# Building a nanobody against a helix-turn-helix regulator

The residue to notice first on this target is a phenylalanine at the end of a helix, right where the chain turns into a loop. It gives a binder an aromatic surface to pack on, with charged and polar neighbours around it. The target is a helix-turn-helix transcriptional regulator from Herbaspirillum, and the binder is a nanobody. Both the structures and the outcomes below are computed by a prediction model, not measured, and real binding may differ.

Target sequence: MDSHKIAIGQRLRMIRLRMGISQNLFARALNTAPNHICQIERGRCVPGSRLLCLMREQFGIDITWLLSGHSASTSSSLLKREIAALVADYDRADANGKAFLIYTASFLAEGKEQKPGTIPTKKTGR

Starting nanobody: QVQLVESGGGLVQAGGSLRLSCTASGRTSDLAIMAWFRQAPGKERDRVSAIGLSNGWTWYHDSVKGRFTISRDNAKNTVYLQMNSLKPEDTAVYYCAAKGKFGTRDPGEYDYWGQGTQVTVSS

Folding the sequences together gives this model.
């Protein structure tokens, strides 16, 4: 018995049970069969990439944690949300806004070694 | 990043109905699930109902099945809880909660919470 498959199945079952949903509902939301969910939870197969994407989209499941037992971030929940917000802002910004965000982040990361006389002008696609 | 605002709580007689609303604002496209929780005096907070924002799957705690209905209006970023046939044991502070698509470290953890709205069901 593959211990990695068993661990993945146990984590998926834990997630599903903590969400309080049945295998039938879970399978329907993931556009798959209840038996498929059952087999994954018993460690007899692993979720494919398409199923993993649906797990994230429909349920917000941390796929890195599901597959490895480790979160993509070990930081606090507040910091994780702040980073996700920053990434979303970057993705929506135009080219000038993206460059400004990168420049500002680099400047601020180095700022405690220098006392800047001026603060960089903020440019965004807003 | 996401703010949740509940409304619709109040005092109602047993057998009556209330409709709770929860409106999400901010980066709502990053949300996967919205849910209702409740906490009665002296008890732990319990999950009441949940709805998937992408494909509309719904879940209900057994104690409210057949009496409560969760629904959504994605255009308004609003989730509703229609509570019918209310009982005194439904008395609680009801909280709206939301879970993001980028995962949490705890599988049962919700990322955003409202302030709560009081529901009181008198005999």

Residues are numbered sequentially along each chain. The phenylalanine is the target's Phe59. In the starting design, the binder's Ala32 and Ile33 (CDR1) and Trp57 (CDR2) all pack on it. Nearby, Asn55 in CDR2 hydrogen-bonds with the target's Ala29 and Gln58, and Lys101 in CDR3 forms a salt bridge with the target's Glu57. Further along CDR3, Asp106 pairs with the target's Arg18. Each design below is compared with the working design, meaning the best one so far.

## 1. N55F + K101F

This design puts phenylalanine at position 55 in CDR2 and at position 101 in CDR3, and it is predicted to weaken binding greatly. The working design keeps Asn55 and Lys101. Asn55 hydrogen-bonds to the backbone of the target's Ala29 and to Gln58, while Lys101 pairs with Glu57. The model finds no reliable placement for the edited binder, so the new side chains' contacts can't be read. A likely reason is that phenylalanine offers neither the polar group nor the positive charge these positions had been using, though the two edits can't be separated.

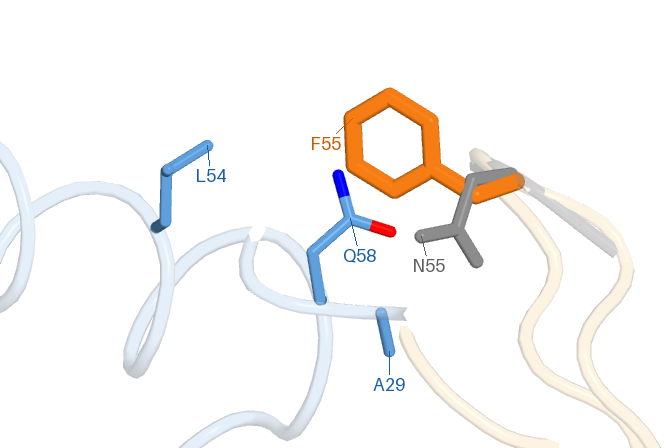
N55F in close-up, with the old side chain in gray, the new one in orange and the target's Ala29, Leu54 and Gln58 in blue. Dashes in these pictures mark polar contacts in a single prediction; the description keeps to bonds found in a majority of the models.

## 2. K99L

Swapping Lys99 in CDR3 for leucine is predicted to weaken binding greatly, so the lysine stays. In the working design, Lys99 only grazes the target's Phe59 and Gly60. With leucine, the model no longer settles on a trustworthy pose. The edit removes a positive charge, which may matter, but such light contacts don't explain so large an effect.

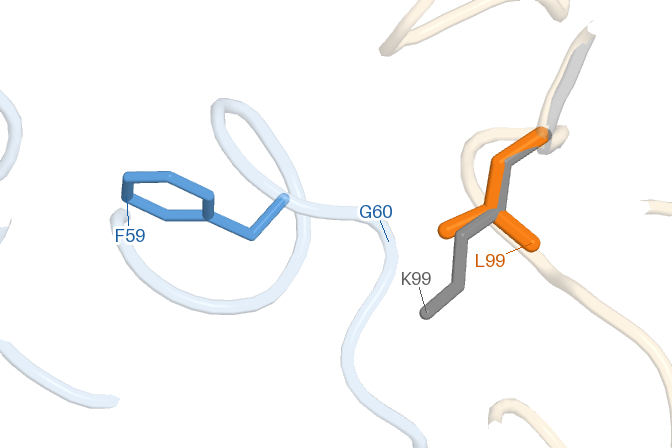
K99L laid onto the earlier pose, beside the target's Phe59 and Gly60.

## 3. W59S

Here a large aromatic in CDR2, Trp59, becomes a small serine, and predicted binding is about unchanged. With no gain to carry forward, the working design keeps the tryptophan. Trp59 hydrogen-bonds to the backbone of the target's Gly20 and packs on Gly20 and Ile21, whereas Ser59 only brushes Leu25. Elsewhere, the binder's Lys99 now packs on Phe59, and Arg105 lets go of the target's Ser71. The new Lys99 contact may offset part of what is lost, so the tryptophan's contacts appear less decisive than their number suggests.

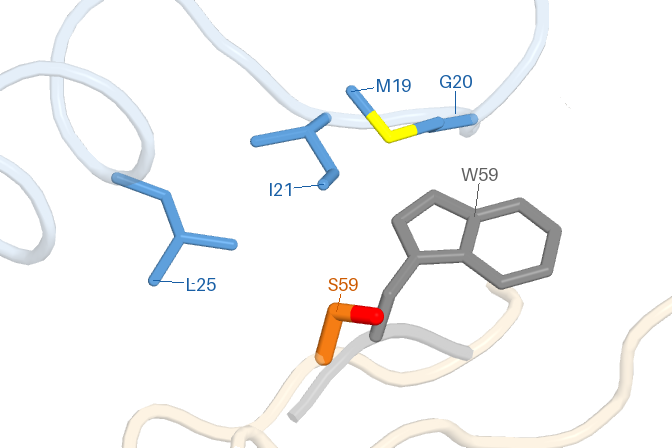
W59S, with the target's Met19, Gly20, Ile21 and Leu25.

## 4. K101W + R105Y

Two positively charged CDR3 residues become aromatic in this design, which is predicted to weaken binding greatly. Neither edit is kept. Before the change, Lys101 packs on the target's Glu57 and forms a salt bridge with it, and Arg105 packs on Ser71. Afterwards the predicted pose is too uncertain to interpret. Tryptophan can't replace lysine's charge opposite Glu57, which is a plausible part of the problem, but R105Y may contribute as well.

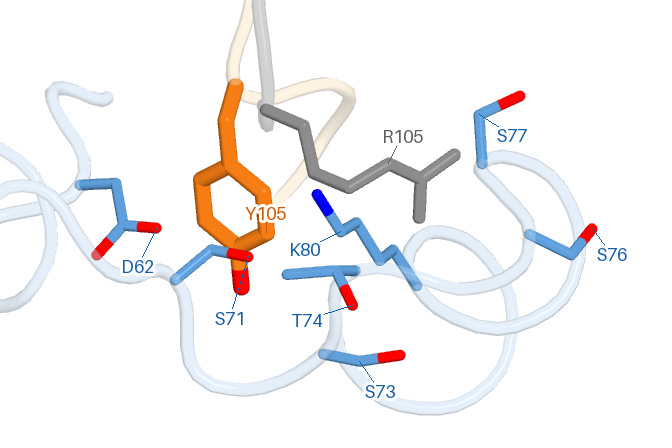
R105Y, with the target's Asp62, Ser71, Ser73, Thr74, Ser76, Ser77 and Lys80.

## 5. I33V + D106G

This pair trims Ile33 in CDR1 to valine and Asp106 in CDR3 to glycine, and it is predicted to weaken binding. The working design is unchanged. Val33 still packs on the target's Phe59, as isoleucine did. Gly106, by contrast, has no steady contact, where Asp106 formed a salt bridge with Arg18.

The whole pose shifts too. The binder's Lys99 gains packing on Phe59, Phe102 packs on Arg56, and Pro107 makes a backbone hydrogen bond to Arg18 but leaves Ile15. Losing the charge pair with Arg18 is the more obvious cost, but the shared change of pose leaves the blame unsettled.

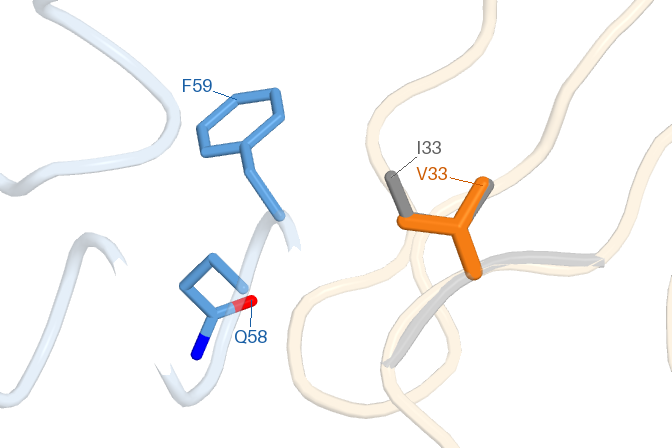
I33V, with the old binder laid onto the new pose and the target's Gln58 and Phe59 shown.

## 6. A32P

Replacing Ala32 in CDR1 with proline is predicted to weaken binding greatly, and alanine remains. Ala32 packs directly on the target's Phe59. Once proline is there, the model can't place the complex with confidence. Proline is bulkier than alanine, so it may fit poorly against the phenylalanine, though without a dependable pose this is only an inference.

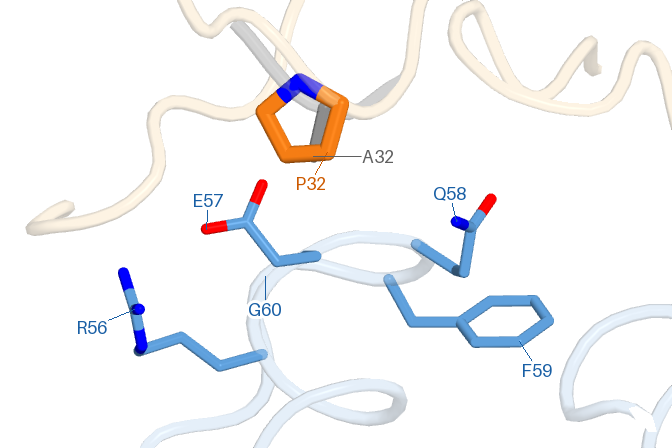
A32P laid onto the earlier pose, near the target's Arg56, Glu57, Gln58, Phe59 and Gly60.

## 7. G103L

Giving Gly103 in CDR3 a leucine side chain is predicted to weaken binding, so the glycine is retained. In the working design, Gly103 lightly touches the target's Gly60 and Asp62. Leu103 instead packs on Arg81, while the binder's Arg105 loses its packing on Ser71. The added greasy bulk does find a surface, but a charged arginine is probably not a rewarding partner for it.

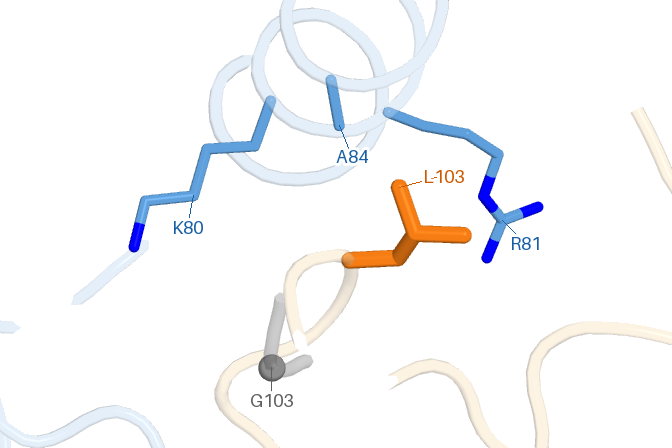
G103L, with the old binder laid onto the new pose and the target's Lys80, Arg81 and Ala84 drawn.

## 8. A32H + T58G

Position 32 in CDR1 takes a histidine here, while Thr58 in CDR2 is cut back to glycine. Together the edits are predicted to weaken binding greatly, and both are dropped. Ala32 had been packing on the target's Phe59, and Thr58 had only a faint contact with Leu25. The new complex has no pose worth reading in detail. Histidine is larger and more polar than alanine, which may suit this spot badly, but T58G can't be ruled out as a contributor.

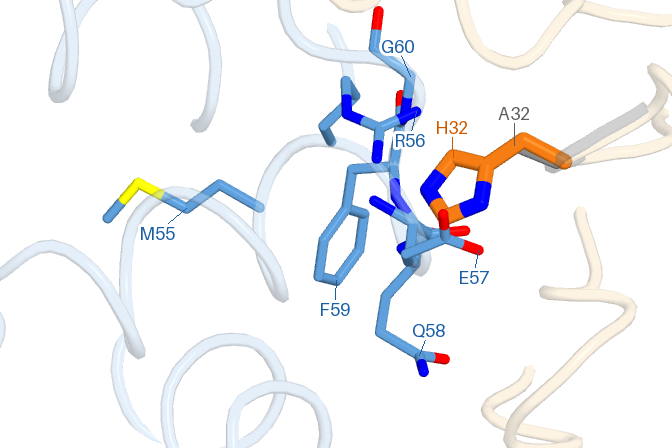
A32H laid onto the earlier pose, with the target's Met55, Arg56, Glu57, Gln58, Phe59 and Gly60.

## 9. S54G + K101Q

This design reduces Ser54 in CDR2 to glycine and turns Lys101 in CDR3 into glutamine. It is predicted to strengthen binding and becomes the working design. Ser54 gives up a hydrogen bond to the target's Gln58, leaving Gly54 with a light touch there. Gln101 loses the salt bridge with Glu57 but still packs on it and adds a hydrogen bond to Arg56.

Around them, the binder's Lys99 now packs on Phe59 and Phe102 on Arg56. Trp57 loses a hydrogen bond to the backbone of Gln58, Trp59 its packing on Ile21, and Arg105 its packing on Ser71. The neutral, polar glutamine may sit well between a positive and a negative residue, but the gain belongs to the pair.

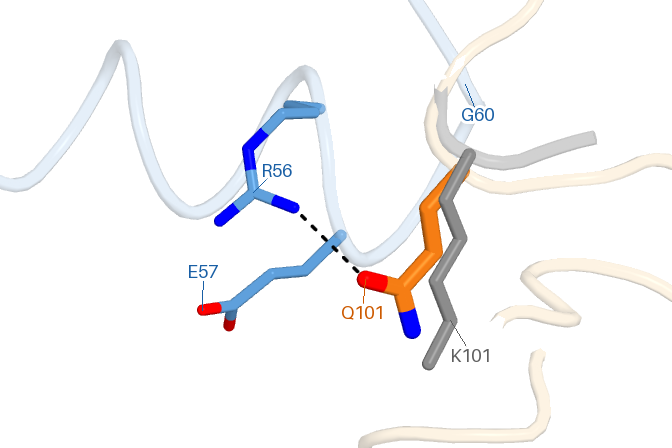
K101Q, with the target's Arg56, Glu57 and Gly60.

## 10. G54A + P107H

Adding a single methyl group at Gly54 in CDR2 and replacing Pro107 in CDR3 with histidine is predicted to weaken binding greatly. The working design keeps Gly54 and Pro107. Gly54 merely brushes the target's Gln58, while Pro107 packs on Ile15 and Arg18. No dependable arrangement emerges after the edits. Histidine is more polar than proline and may be less at home beside Ile15, but the alanine could also be at fault.

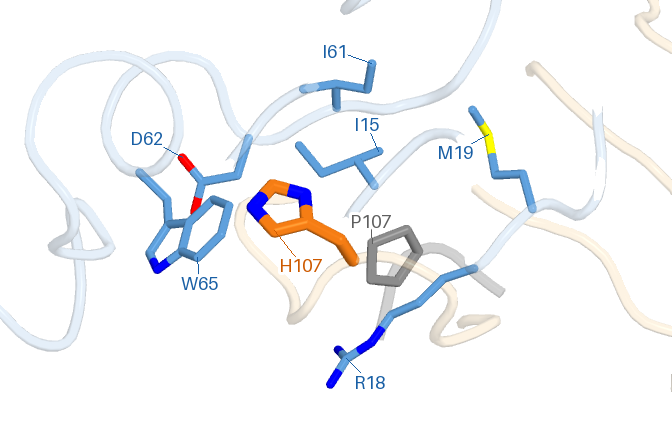
P107H, with the target's Ile15, Arg18, Met19, Ile61, Asp62 and Trp65.

## 11. A32L

Leucine at position 32 in CDR1 is predicted to weaken binding greatly, so it isn't adopted. This time the pose can be read. Where Ala32 packs on the target's Phe59, Leu32 makes only glancing contact with residues 56 to 60.

The binder's Gln101 loses both its hydrogen bond to Arg56 and its packing on Glu57, and Phe102 moves from Arg56 to Ala84. New contacts also appear, with Arg27 pairing with Asp89 and Trp59 packing on Ile21. Since leucine is as greasy as this site could ask for, its size is the likelier problem.

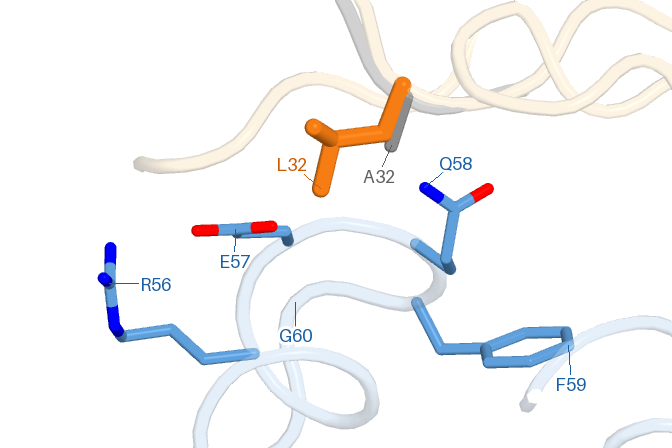
A32L, with the old binder laid onto the new pose and the target's Arg56, Glu57, Gln58, Phe59 and Gly60.

## 12. G103D

Placing an aspartate at Gly103 in CDR3 is predicted to weaken binding greatly, and the glycine stays. Gly103 lightly touches the target's Gly60 and Asp62, but Asp103 keeps no steady contact. The binder's Pro107 also loses its packing on Arg18, even as Trp57 gains a hydrogen bond to the backbone of Gln58 and Trp59 packs on Ile21. A negative charge brought near the target's own Asp62 is likely to be unwelcome.

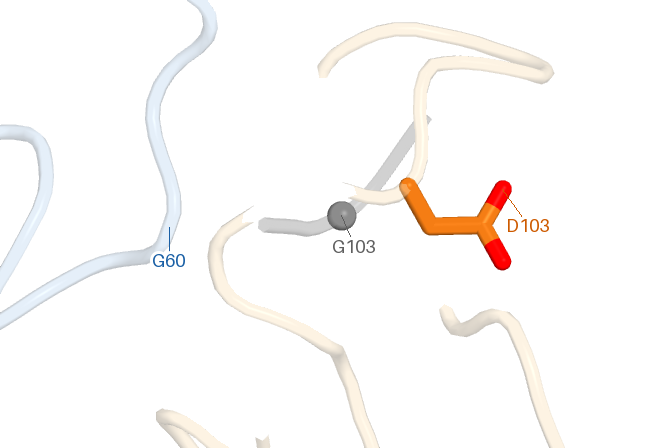
G103D, with the target's Gly60.

## 13. A32S + G100L

With serine at position 32 in CDR1 and leucine at position 100 in CDR3, this design is predicted to weaken binding. Neither edit is carried forward. Ser32 only skims the target's residues 56 to 60, where Ala32 packed on Phe59. Position 100 barely meets Gly60 either way.

The pose shifts, costing the binder's Lys99 its packing on Phe59 and Gln101 its hydrogen bond to Arg56, while Trp57 regains one to the backbone of Gln58. Serine is small enough but more polar than alanine, which may suit Phe59 less well. G100L could share the blame.

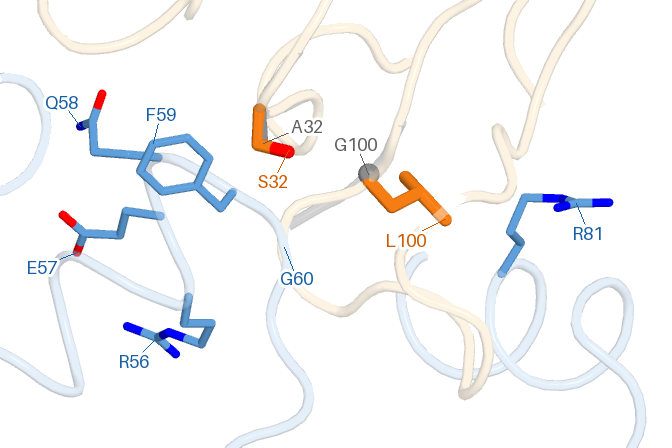
A32S and G100L, with the old binder laid onto the new pose and the target's Arg56, Glu57, Gln58, Phe59, Gly60 and Arg81.

## 14. R105P

Exchanging Arg105 in CDR3 for proline is predicted to strengthen binding, and Pro105 joins the working design. The arginine had no steady target contact by this stage, and the proline only grazes Asp62 and Ser75. The pose shifts as well. These faint touches don't explain the improvement. They show only that no established contact is given up at this position.

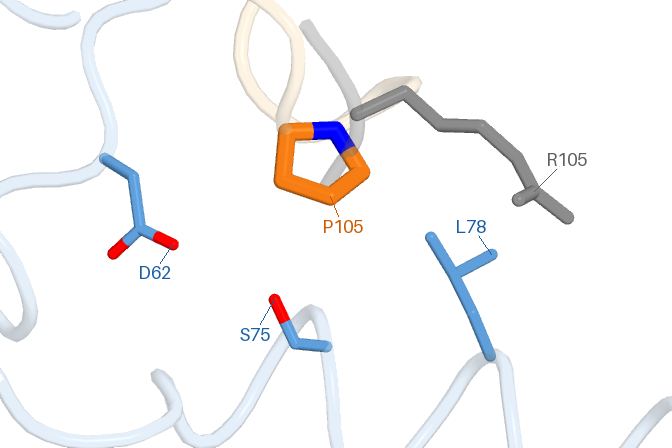
R105P, with the old binder laid onto the new pose and the target's Asp62, Ser75 and Leu78.

## 15. G54T + N55D

Two neighbours in CDR2 change together, glycine to threonine and asparagine to aspartate, and the result is predicted to weaken binding greatly. The working design keeps Gly54 and Asn55. Asn55 hydrogen-bonds to the backbone of the target's Ala29, makes a backbone hydrogen bond to Gln58 and packs on Gln58. The edited complex can't be placed reliably. Aspartate is close to asparagine in size but brings a negative charge, which may be poorly tolerated, while threonine adds bulk next door. The design doesn't separate the two.

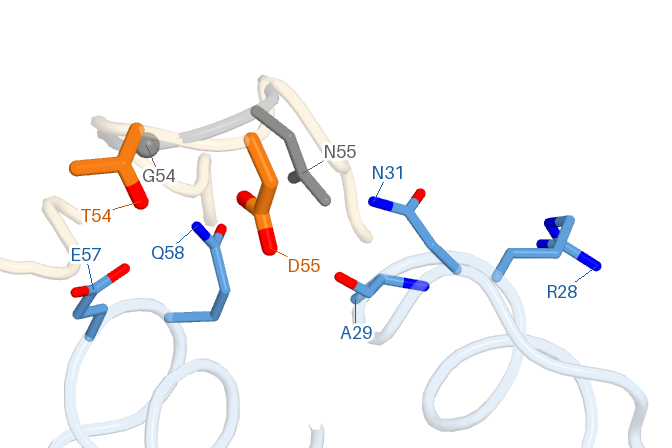
N55D and G54T laid onto the earlier pose, with the target's Arg28, Ala29, Asn31, Glu57 and Gln58.

## 16. G54D + F102I

Aspartate replaces Gly54 in CDR2 and isoleucine replaces Phe102 in CDR3, a combination predicted to weaken binding greatly. Both original residues stay. Gly54 lies lightly against the target's Gln58, and Phe102 packs on Arg56. The model offers no firm pose for the new pair. Isoleucine lacks the aromatic ring that phenylalanine sets against arginine, which might matter, but the added charge at position 54 is an equally open explanation.

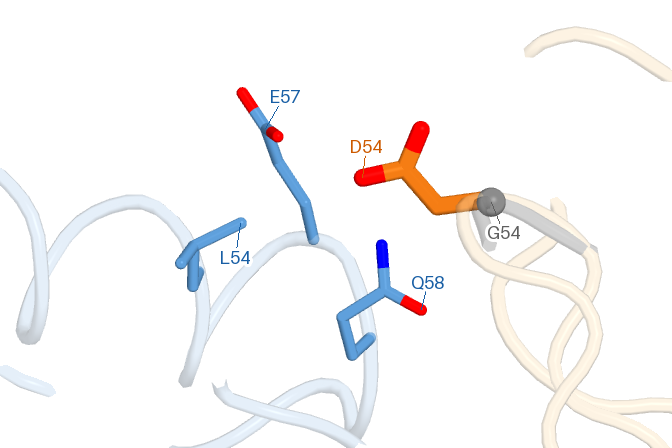
G54D laid onto the earlier pose, with the target's Leu54, Glu57 and Gln58.

## 17. K99R + Q101K

In CDR3, Lys99 becomes arginine and Gln101 returns to the lysine of the starting design. The pair is predicted to strengthen binding and is carried forward. Lys99 had packed on the target's Gly60, while Arg99 hydrogen-bonds to the backbone of Phe59 and Gly60. Gln101 gives up its hydrogen bond to Arg56, and Lys101 restores the salt bridge with Glu57 while still packing on it. The pose shifts too. Added polar and charged contacts are a reasonable explanation, though the two edits share the credit.

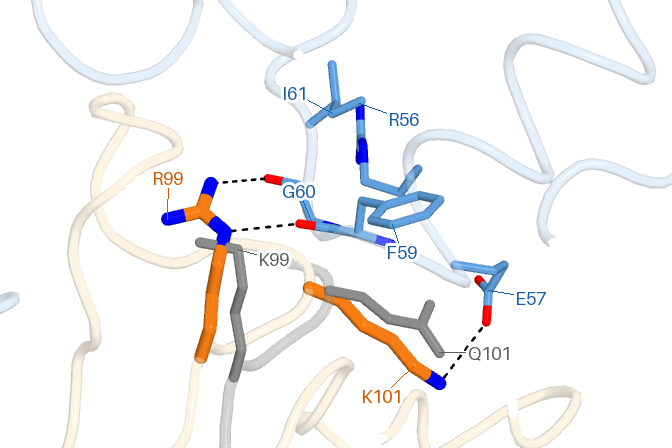
Q101K and K99R, with the target's Arg56, Glu57, Phe59, Gly60 and Ile61.

## The final design

The last working design is the best overall, and its predicted binding is far stronger than the starting design's. It differs from the start by S54G, K99R and R105P, with Lys101 back in place.

Final nanobody: QVQLVESGGGLVQAGGSLRLSCTASGRTSDLAIMAWFRQAPGKERDRVSAIGLGNGWTWYHDSVKGRFTISRDNAKNTVYLQMNSLKPEDTAVYYCAARGKFGTPDPGEYDYWGQGTQVTVSS

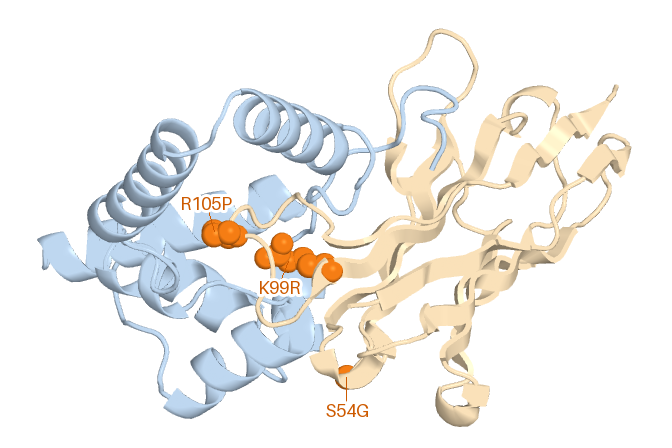
The whole final complex, with the target in pale blue, the binder in pale orange and the side chains that differ from the start as orange spheres.

## What this target wants from a binder

The predictions favor a small, nonpolar residue at position 32, against the target's Phe59. Proline and leucine each fare much worse alone, and histidine and serine also lose ground, though each of those came with a second edit. Ile33 and Trp57 complete the packing on Phe59. Valine at 33 keeps that contact, but its effect was never isolated.

Around this center, polar and charged partners matter. Asn55 serves Ala29 and Gln58, and both replacements tried there do badly in paired designs. Position 99 favors a positive charge, with leucine a clear loss and arginine part of a gain. Position 101 faces Glu57 and Arg56. Lysine and glutamine both appear in improved designs, while the aromatic replacements appear only in poor ones. Asp106 and Glu109 both pair with Arg18, and the one design without Asp106 is weaker, although it also changed Ile33.

Glycine is the safest choice at 103, where both leucine and aspartate hurt. It also looks best at 54, with the caution that every edit there had a partner. Pro107, which packs on Ile15, Arg18 and Met19, and Phe102, which packs on Arg56, are worth keeping, though neither was tested alone. Proline is favored at 105 for reasons the contacts don't reveal. Trp59 makes several contacts, yet serine there costs little in the predictions, so it may be a place to explore. The main things to avoid are bulk at 32, side chains at 103, and the loss of positive charge at 99.